# An antibody Fv against a response regulator from Halalkalibacter oceani

The target was a response regulator from Halalkalibacter oceani, possibly a single domain of the full protein, and the binder was an antibody Fv. All structures and outcomes were computed, with each effect judged by comparing how a structure prediction model rated the interfaces.

Target sequence: MERILICDDSRFIRSVLKDIFVKLGHTVIDEVSNGAEAIQAYEYYQPSLVTLDLEMPGIDGIRALQLLVTSFPKAKVIIISGNRNKELLFESLRSGAKYYISKPVTEDKIIDAFRKLNISTS

Starting design: VH: EVQLVQSGAEVKKPGESLRISCKGSGYDLDNYFIEWVRQMPGKGLEWMGDIFIDMDLITYSPSFQGHVTISADKSISTAYLQWSSLKASDTAMYYCARPGRAGYDYKSYWGQGTLVTVSS VL: DIVMTQTPLSLPVTPGEPASISCKSSQSLLMKQLGQNRLTWYLQKPGQSPQLLIYWASNRASGVPDRFSGSGSGTDFTLKISRVEAEDVGVYYCQNTVSLTRTFGQGTKLEIK

Co-folded model of the target and the binder:
């Protein structure tokens, strides 16, 4: 049972992710729309997993990732990405992301990621 | 404590196949890149490619694309470098390395090297 | 691929004196999203695997003495040793760490004269 924090500026994407995570038996403990909120929510809720949109405006996703991993070295972060910049995706993995999922987000992609990370899918 | 331990030295003939290994311990290898680096006798370092093991994401240097295969077995925390047909020009020291990771620990770890000698 | 060019290729130094190594890249190493110059320096001592000295152009790795410093931006980078010691002998490499293909410079052999 993962306690998931969703960080994405798109209400639609957060809704899609939440529906999938709940269907797979996990809890979405908070939804935030930027990196600063993600840091505050992480400190408060201590989630077991964070999903982070790489294409957020304002503080871009790679900065939010670095701040999360620097502030919370044990954070498990999955990147959500439109898959447009291969170098940026590789940099997110080099910065400490555990996995990335390309848009469009589907249940099958989430299940594949969770299996690779030894996270329950039932 | 993080360690990368490579397989032992190899003496081969041209045309033979070979797979050398790089086994990690003391950390979560499947959440890192493993790089392969060649050093020909008396020459500098040449980046060959890398793999992000959890996703099997592989990048090759254009100079090595099609000449070697990089792979991994996540279940035993091991990366591999493989030739289907060795040439004399493959004689070199081969290193594996885990590069530093921004925002976490910026430490770089290198294997001890595997000497491959290919001669008739 | 980004070509990395080091000068000099051979650097004889009297102990206690400073040393300076130049590394130039064919393209900028600035990662604009983070404002970081992704240039890495390594030292390979005789008979050893390479060891990290400097990351992101100017940050010393853990355990590296403060006599080592890196500087530069964009395409021009410098590694300096303020006072060379006997243990500093070896080959110094710069590496492009901004792109997918992480090319090395040719190396600079530092030796005591």
């Amino acid at each position: 049972m993962e306690r998931i924090l969703i960080c994405d500026d798109s209400r639609f994407i957060r809704s899609v992710l939440k529906d999938i995570f709940v269907k797979l038996g996990h809890t979405v403990i908070d939804e935030v729309s930027n990196g600063a909120e993600a840091i505050q929510a992480y400190e408060y809720y201590q989630p077991s997993l964070v999903t982070l949109d790489l294409e957020m405006p304002g503080i871009d996703g790679i900065r939010a990732l670095q701040l999360l991993v620097t502030s919370f070295p044990k954070a498990k972060v999955i990147i959500i990405s439109g898959n447009r910049n291969k170098e940026l995706l590789f940099e997110s993995l080099r910065s400490g992301a555990k996995y990335y999922i390309s848009k469009p987000v589907t249940e099958d992609k989430i299940i594949d990621a969770f299996r690779k990370l030894n996270i329950s899918t039932s | 404590e993080v360690q990368l331990v490579q397989s032992g030295a190899e003496v081969k003939k041209p045309g033979e196949s070979l797979r050398i290994s790089c086994k990690g311990s003391g950390y979560d290898l499947d959440n890192y890149f493993i790089e392969w680096v060649r050093q020909m006798p008396g020459k500098g370092l040449e980046w060959m490619g890398d793999i992000f093991i959890d996703m099997d994401l592989i990048t090759y240097s254009p100079s090595f694309q099609g000449h070697v295969t990089i792979s991994a077995d996540k279940s035993i925390s091991t990366a591999y470098l493989q030739w289907s047909s060795l040439k004399a020009s493959d004689t070199a020291m081969y290193y594996c390395a885990r590069p530093g990771r921004a925002g976490y620990d910026y430490k770089s770890y290198w294997g001890q090297g595997t000497l491959v000698t290919v001669s008739s | 691929d980004i070509v990395m060019t080091q000068t000099p290729l051979s650097l004889p130094v009297t102990p206690g004196e400073p040393a300076s190594i130049s590394c130039k890249s064919s393209q900028s190493l600035l990662m604009k999203q983070l404002g970081q110059n992704r240039l890495t320096w390594y030292l390979q001592k005789p008979g050893q695997s390479p060891q990290l000295l400097i990351y992101w152009a100017s940050n010393r790795a853990s355990g590296v003495p403060d006599r080592f410093s890196g500087s530069g931006s964009g395409t021009d980078f410098t590694l300096k040793i303020s006072r060379v010691e006997a243990e500093d002998v070896g080959v110094y490499y710069c590496q492009n760490t901004v792109s997918l293909t992480r090319t090395f410079g040719q190396g600079t052999k530092l030796e005591i004269k």

Binder residues carry the prefix H: or L: for the heavy or light chain and are numbered sequentially along each chain. Residues without a prefix belong to the target.

The starting design sat across the helix bearing Phe90, Leu93 and Arg94. H:Phe33 lay against all three, while H:Phe52, H:Met55 and H:Leu57 covered a surface extending to the strand residues Tyr99 and Tyr100. Salt bridges joined H:Asp50 to Arg94 and L:Arg38 to Glu91. CDR-L1 and CDR-H3 reached a second helix, running from Ile62 to Thr70. Each trial was built on, and compared with, the best design so far, called the reference.

## Trial 1. H:F52Y

H:F52Y, in CDR-H2, was predicted to be neutral. The phenylalanine had rested on Leu93. Tyrosine, the same ring with a hydroxyl, kept that contact, reached Lys98 and hydrogen-bonded to the backbone of Ala97 and Lys98. Burying a hydroxyl means stripping water from it, which may have offset the new bonds. The starting design remained the reference.

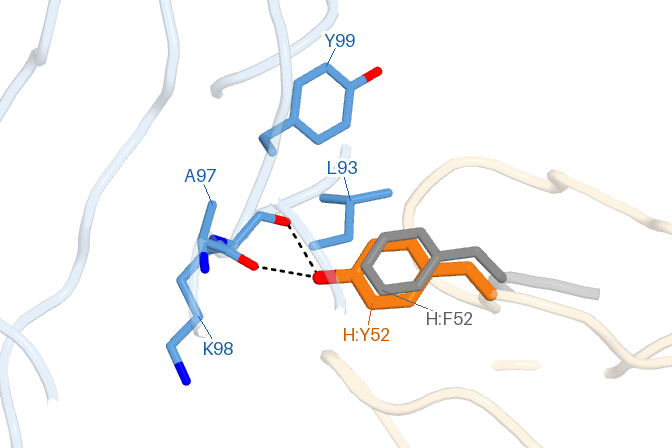
H:F52Y near Leu93, Ala97, Lys98 and Tyr99, with the old side chain in gray, the new one in orange and target residues in blue. Each close-up shows one of several predicted models, with close polar atoms joined by dashes; the text counts only contacts that most of the models share.

## Trial 2. H:F52Q, H:R101Y and L:S99T

With H:F52Q, H:R101Y and L:S99T together, predicted binding was much weaker. Glutamine at H:52 lost the hold on Leu93. In CDR-H3, tyrosine replaced an arginine that lay near the like charge of Lys98, and it settled against Arg94. Serine and threonine at L:99 both merely grazed Glu87. Elsewhere, the framework residue H:Lys74 lost its hydrogen bond to the Lys116 backbone. Removing the ring from Leu93 was a plausible cause, though the mutations could not be separated, and none was kept.

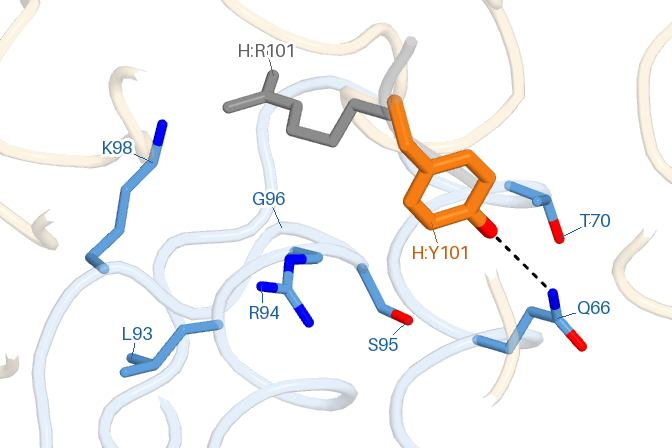
H:R101Y with Gln66, Thr70, Arg94, Ser95 and Lys98 among the surrounding target residues.

## Trial 3. H:F33M, H:L57V and H:Y104F

The combination of H:F33M, H:L57V and H:Y104F ranked far lower and was discarded. In the reference, H:Phe33 and H:Leu57 shared Phe90, and H:Tyr104 touched Val69 and Pro73. The variant could not be placed reliably on the target, so its contacts offered no explanation. All three new side chains were hydrophobic, which suggested that nonpolar character alone was not enough.

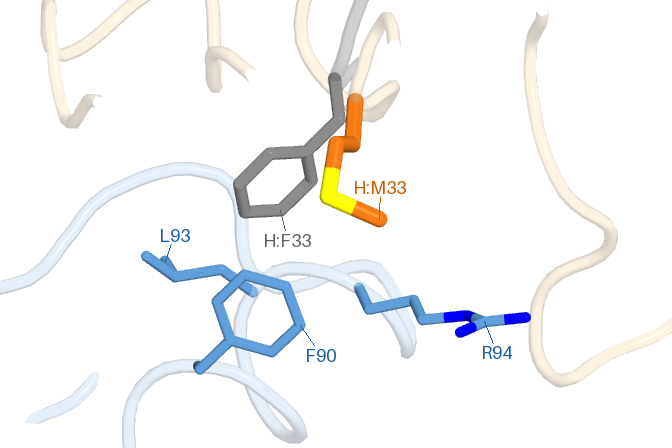
H:F33M beside Phe90, Leu93 and Arg94.

## Trial 4. H:D54Q

H:D54Q, in CDR-H2, came out ahead in the prediction and became the reference. The aspartate had only brushed Lys98, Tyr99, Lys116 and Leu117. Glutamine hydrogen-bonded to the Lys116 backbone and lay against Leu117. Despite the nearby lysines, the short acid had formed no salt bridge. The longer, neutral amide probably suited the site because it could reach the backbone and approach a leucine without burying a charge.

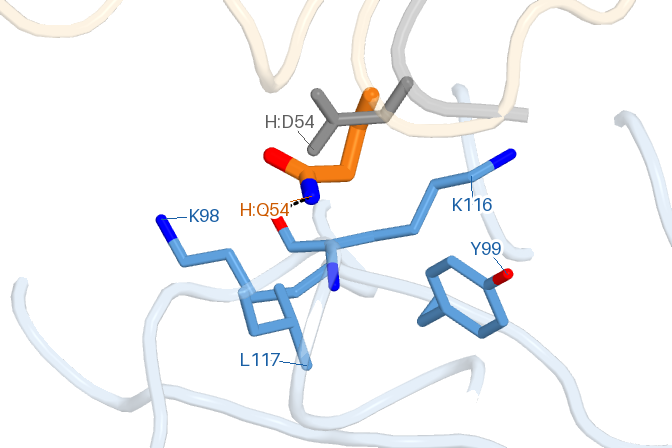
H:D54Q among Lys98, Tyr99, Lys116 and Leu117.

## Trial 5. H:F52Y and H:Y104E

Pairing H:F52Y with H:Y104E was computed to be favorable, and both were carried forward. H:Tyr52 again stayed on Leu93 and added hydrogen bonds to the backbone of Ala97 and Lys98. H:Glu104 gave up the tyrosine's contact with Pro73 and found no lasting partner. Meanwhile H:Gln54 gained Tyr99, and H:Arg101 gained Arg94. H:F52Y had been neutral alone, but that was before H:Gln54 was present. The gain could therefore have come from the glutamate, from the tyrosine in its new setting, or from both.

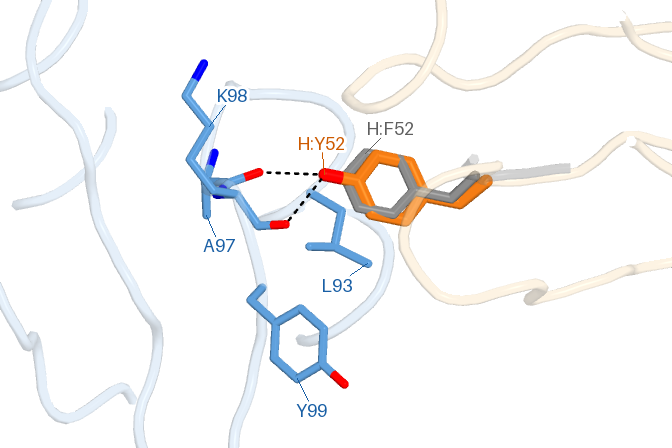
H:F52Y alongside Leu93, Ala97, Lys98 and Tyr99.

## Trial 6. H:L57F

Predicted binding was weaker with H:L57F, so the leucine stayed. In CDR-H2, it had spanned Phe90 on the helix and Tyr100 on the strand. Phenylalanine kept Phe90 but exchanged Tyr100 for Leu93, which other binder residues already covered. The branched aliphatic side chain apparently fitted between the two target rings better than another ring did.

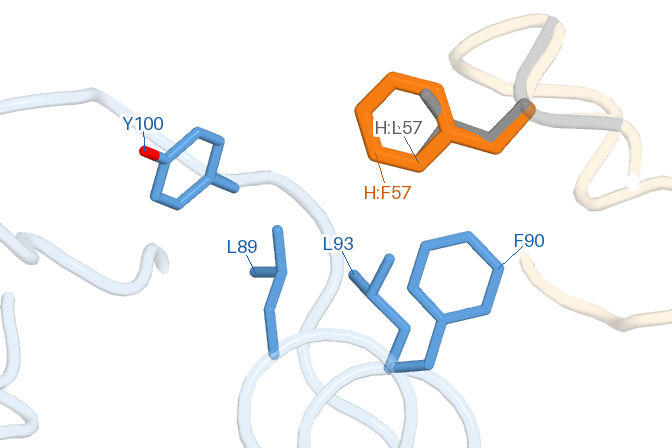
H:L57F near Leu89, Phe90, Leu93 and Tyr100.

## Trial 7. H:Y52E and H:G103F

H:Y52E with H:G103F was predicted to be strongly deleterious, and neither was retained. Glutamate at H:52 lost both the Leu93 contact and the backbone hydrogen bonds. At H:103, where glycine had skimmed Val69, Thr70 and Pro73, phenylalanine leaned on Pro73. H:Gln54 also let go of Tyr99, and H:Arg101 of Arg94 and Gly96. A carboxylate is a poor partner for leucine, but replacing glycine may also have strained CDR-H3.

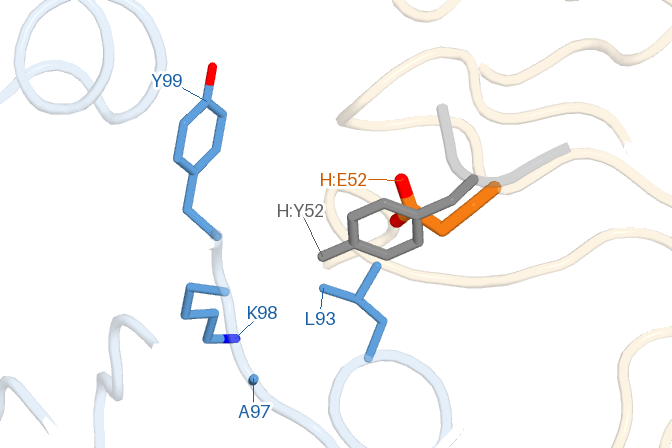
H:Y52E next to Leu93, Ala97, Lys98 and Tyr99.

## Trial 8. H:L29F, H:N31T and H:A102P

The design carrying H:L29F, H:N31T and H:A102P ranked higher and became the reference. In CDR-H1, neither leucine nor phenylalanine at H:29 engaged the target, and threonine at H:31 touched Lys98 as asparagine had. In CDR-H3, proline rested against Ser95, which alanine had only approached. Proline may have steadied its loop, and H:Phe29 may have supported CDR-H1 from within, but no single mutation could be credited.

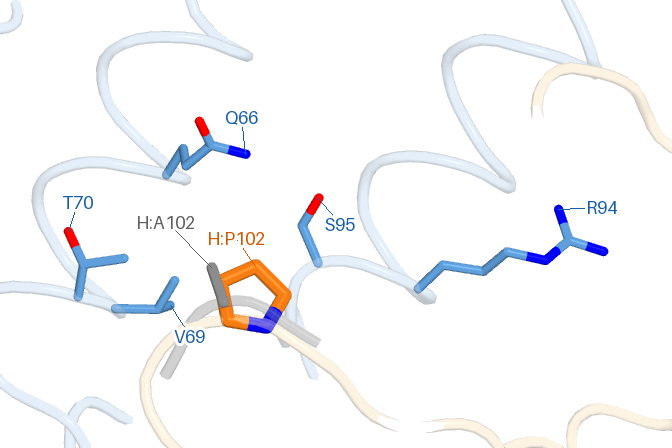
H:A102P with Gln66, Val69, Thr70, Arg94 and Ser95.

## Trial 9. H:F33G

On its own, H:F33G fell far behind in the prediction and was rejected. Removing the CDR-H1 ring erased its contacts with Phe90, Leu93 and Arg94. H:Tyr52 picked up Phe90 and Arg94, as though shifting into the vacancy, but lost its contact with Lys98 and its backbone hydrogen bonds. A new contact between L:Trp56 and Gln66 did not compensate. The phenylalanine thus appeared both to fill the center of the interface and to position its neighbor.

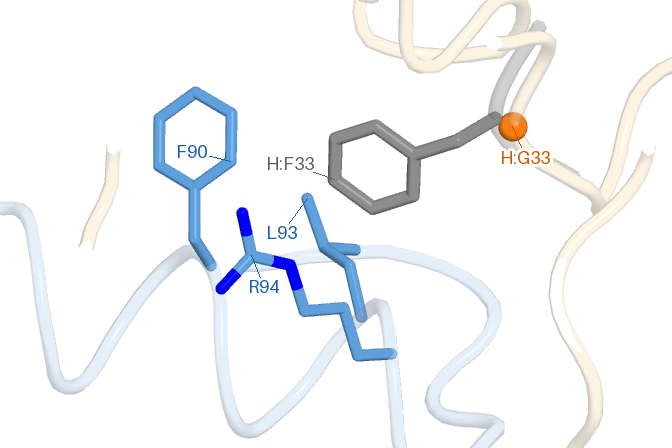
H:F33G facing Phe90, Leu93 and Arg94.

## Trial 10. H:P102V

H:P102V left predicted binding about the same, and the proline remained. Valine preserved the Ser95 contact and added one with Thr70. Either compact nonpolar residue seemed acceptable here, which argued against a special need for proline's rigidity.

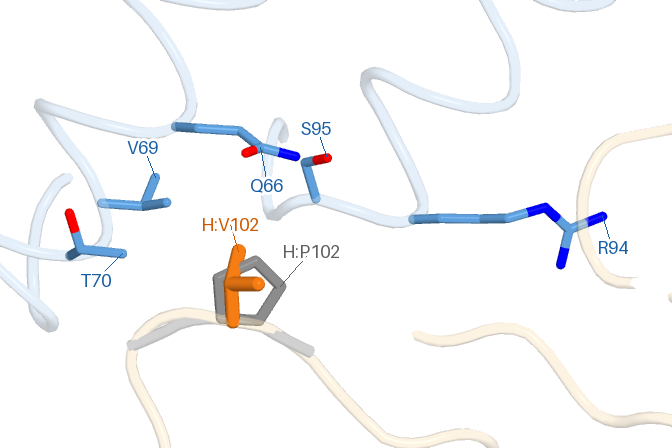
H:P102V near Gln66, Val69, Thr70, Arg94 and Ser95.

## Trial 11. H:M55N and L:L34M

Together, H:M55N and L:L34M were computed to be highly unfavorable and were dropped. Asparagine at H:55 stayed against Tyr99 and Tyr100 and hydrogen-bonded to the Tyr100 backbone, but lacked the methionine's contact with Leu93. In CDR-L1, L:Met34 kept Ile62 and Arg63 and added Gln66, which L:Trp56 also reached. H:Tyr52 lost its side-chain packing with Lys98, and H:Gln54 lost Leu117. Because the losses clustered in CDR-H2, the shorter, polar asparagine was the likelier cause, though it was not tested alone.

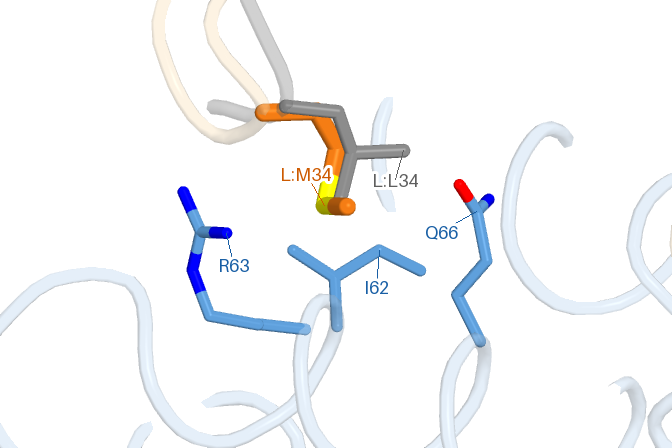
L:L34M beside Ile62, Arg63 and Gln66.

## Trial 12. H:D50N, H:G103N and L:L100F

Predicted binding was far weaker after H:D50N, H:G103N and L:L100F, and the reference stood. Neutralizing H:Asp50 removed the salt bridge to Arg94. H:Asn103 met Val69, while L:Phe100 in CDR-L3 touched Lys86, Glu87 and Phe90 just as leucine had. Hydrogen bonds appeared from H:Arg101 to the Leu93 backbone and from H:Tyr106 to Gln66, and the one from L:Gln36 to Gln66 disappeared. The missing salt bridge was a reasonable suspect, since Arg94 also lay near the positive L:Arg102, but the other mutations may have contributed.

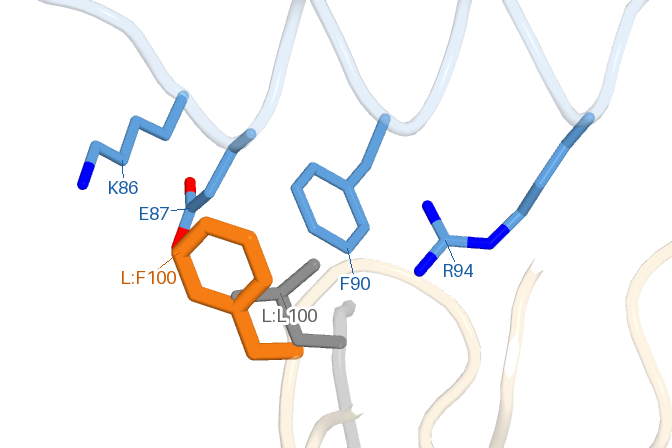
L:L100F among Lys86, Glu87, Phe90 and Arg94.

## Trial 13. H:R101G and L:L100S

The pair H:R101G and L:L100S ranked much lower and was not adopted. H:Arg101 had stretched along Arg94, Ser95 and Gly96, whereas glycine scarcely reached Arg94. L:Ser100 kept Phe90 and hydrogen-bonded to Glu87, but lost Lys86. Both mutations shrank side chains, and the lost packing probably outweighed the new hydrogen bonds and any relief of repulsion from Lys98.

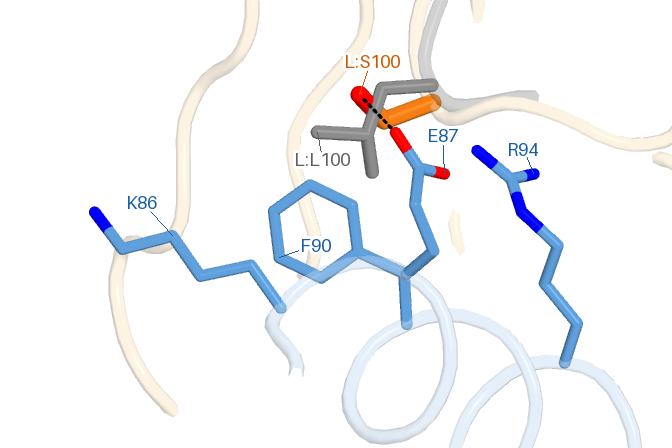
L:L100S with Lys86, Glu87, Phe90 and Arg94.

## Trial 14. H:Y52K and H:T59S

H:Y52K combined with H:T59S came out far behind in the prediction, leaving the reference unchanged. Lysine still touched Leu93 but lost the Lys98 contact and the bonds to the Ala97 and Lys98 backbone. Threonine and serine at H:59 both made only glancing contact with Phe90. The larger change in contacts pointed to H:52, where a flexible cation was probably a poor substitute for a ring beside a target lysine.

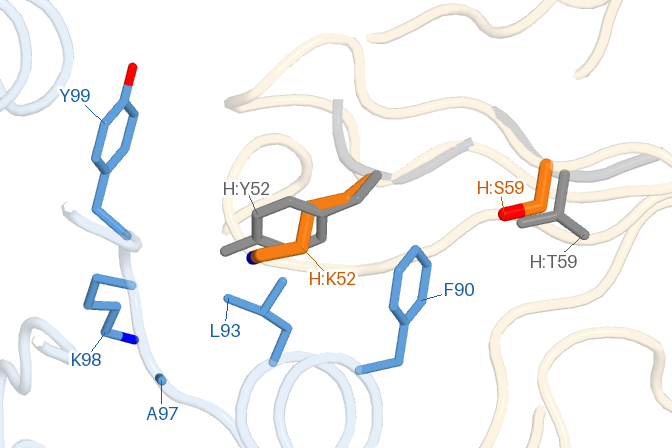
H:Y52K and H:T59S near Phe90, Leu93, Ala97, Lys98 and Tyr99.

## The resulting design

The best design was the one from trial 8, carrying H:L29F, H:N31T, H:F52Y, H:D54Q, H:A102P and H:Y104E. It ranked far higher than the start, and its interface was predicted with confidence.

Final design: VH: EVQLVQSGAEVKKPGESLRISCKGSGYDFDTYFIEWVRQMPGKGLEWMGDIYIQMDLITYSPSFQGHVTISADKSISTAYLQWSSLKASDTAMYYCARPGRPGEDYKSYWGQGTLVTVSS VL: DIVMTQTPLSLPVTPGEPASISCKSSQSLLMKQLGQNRLTWYLQKPGQSPQLLIYWASNRASGVPDRFSGSGSGTDFTLKISRVEAEDVGVYYCQNTVSLTRTFGQGTKLEIK

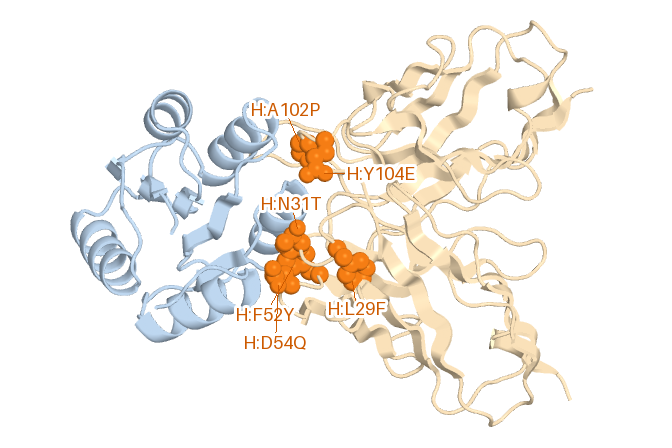
The whole final complex, with the target in pale blue, the binder in pale orange and side chains that differ from the start as orange spheres.

## What the predictions favored

The predictions favored close nonpolar cover over Phe90, Leu93, Arg94 and Tyr100. Single mutations supported phenylalanine at H:33 and leucine at H:57. At H:52, phenylalanine or tyrosine served, while every variant with glutamine, glutamate or lysine there ranked far lower, always alongside other mutations. At the rim, glutamine at H:54 was preferred to aspartate for reaching Lys116 and Leu117, and H:102 accepted proline or valine.

Less direct evidence, from combined mutations, favored keeping H:Met55 over Leu93, H:Asp50 paired with Arg94, H:Arg101 along the end of the helix, L:Leu100 against Phe90 and glycine at H:103. The salt bridge from L:Arg38 to Glu91 was present in the final design but went untested. The changes to avoid, as far as the predictions showed, were hollowing out the aromatic center, placing a ring at H:57, and trading nonpolar packing for a charge or an extra hydrogen bond.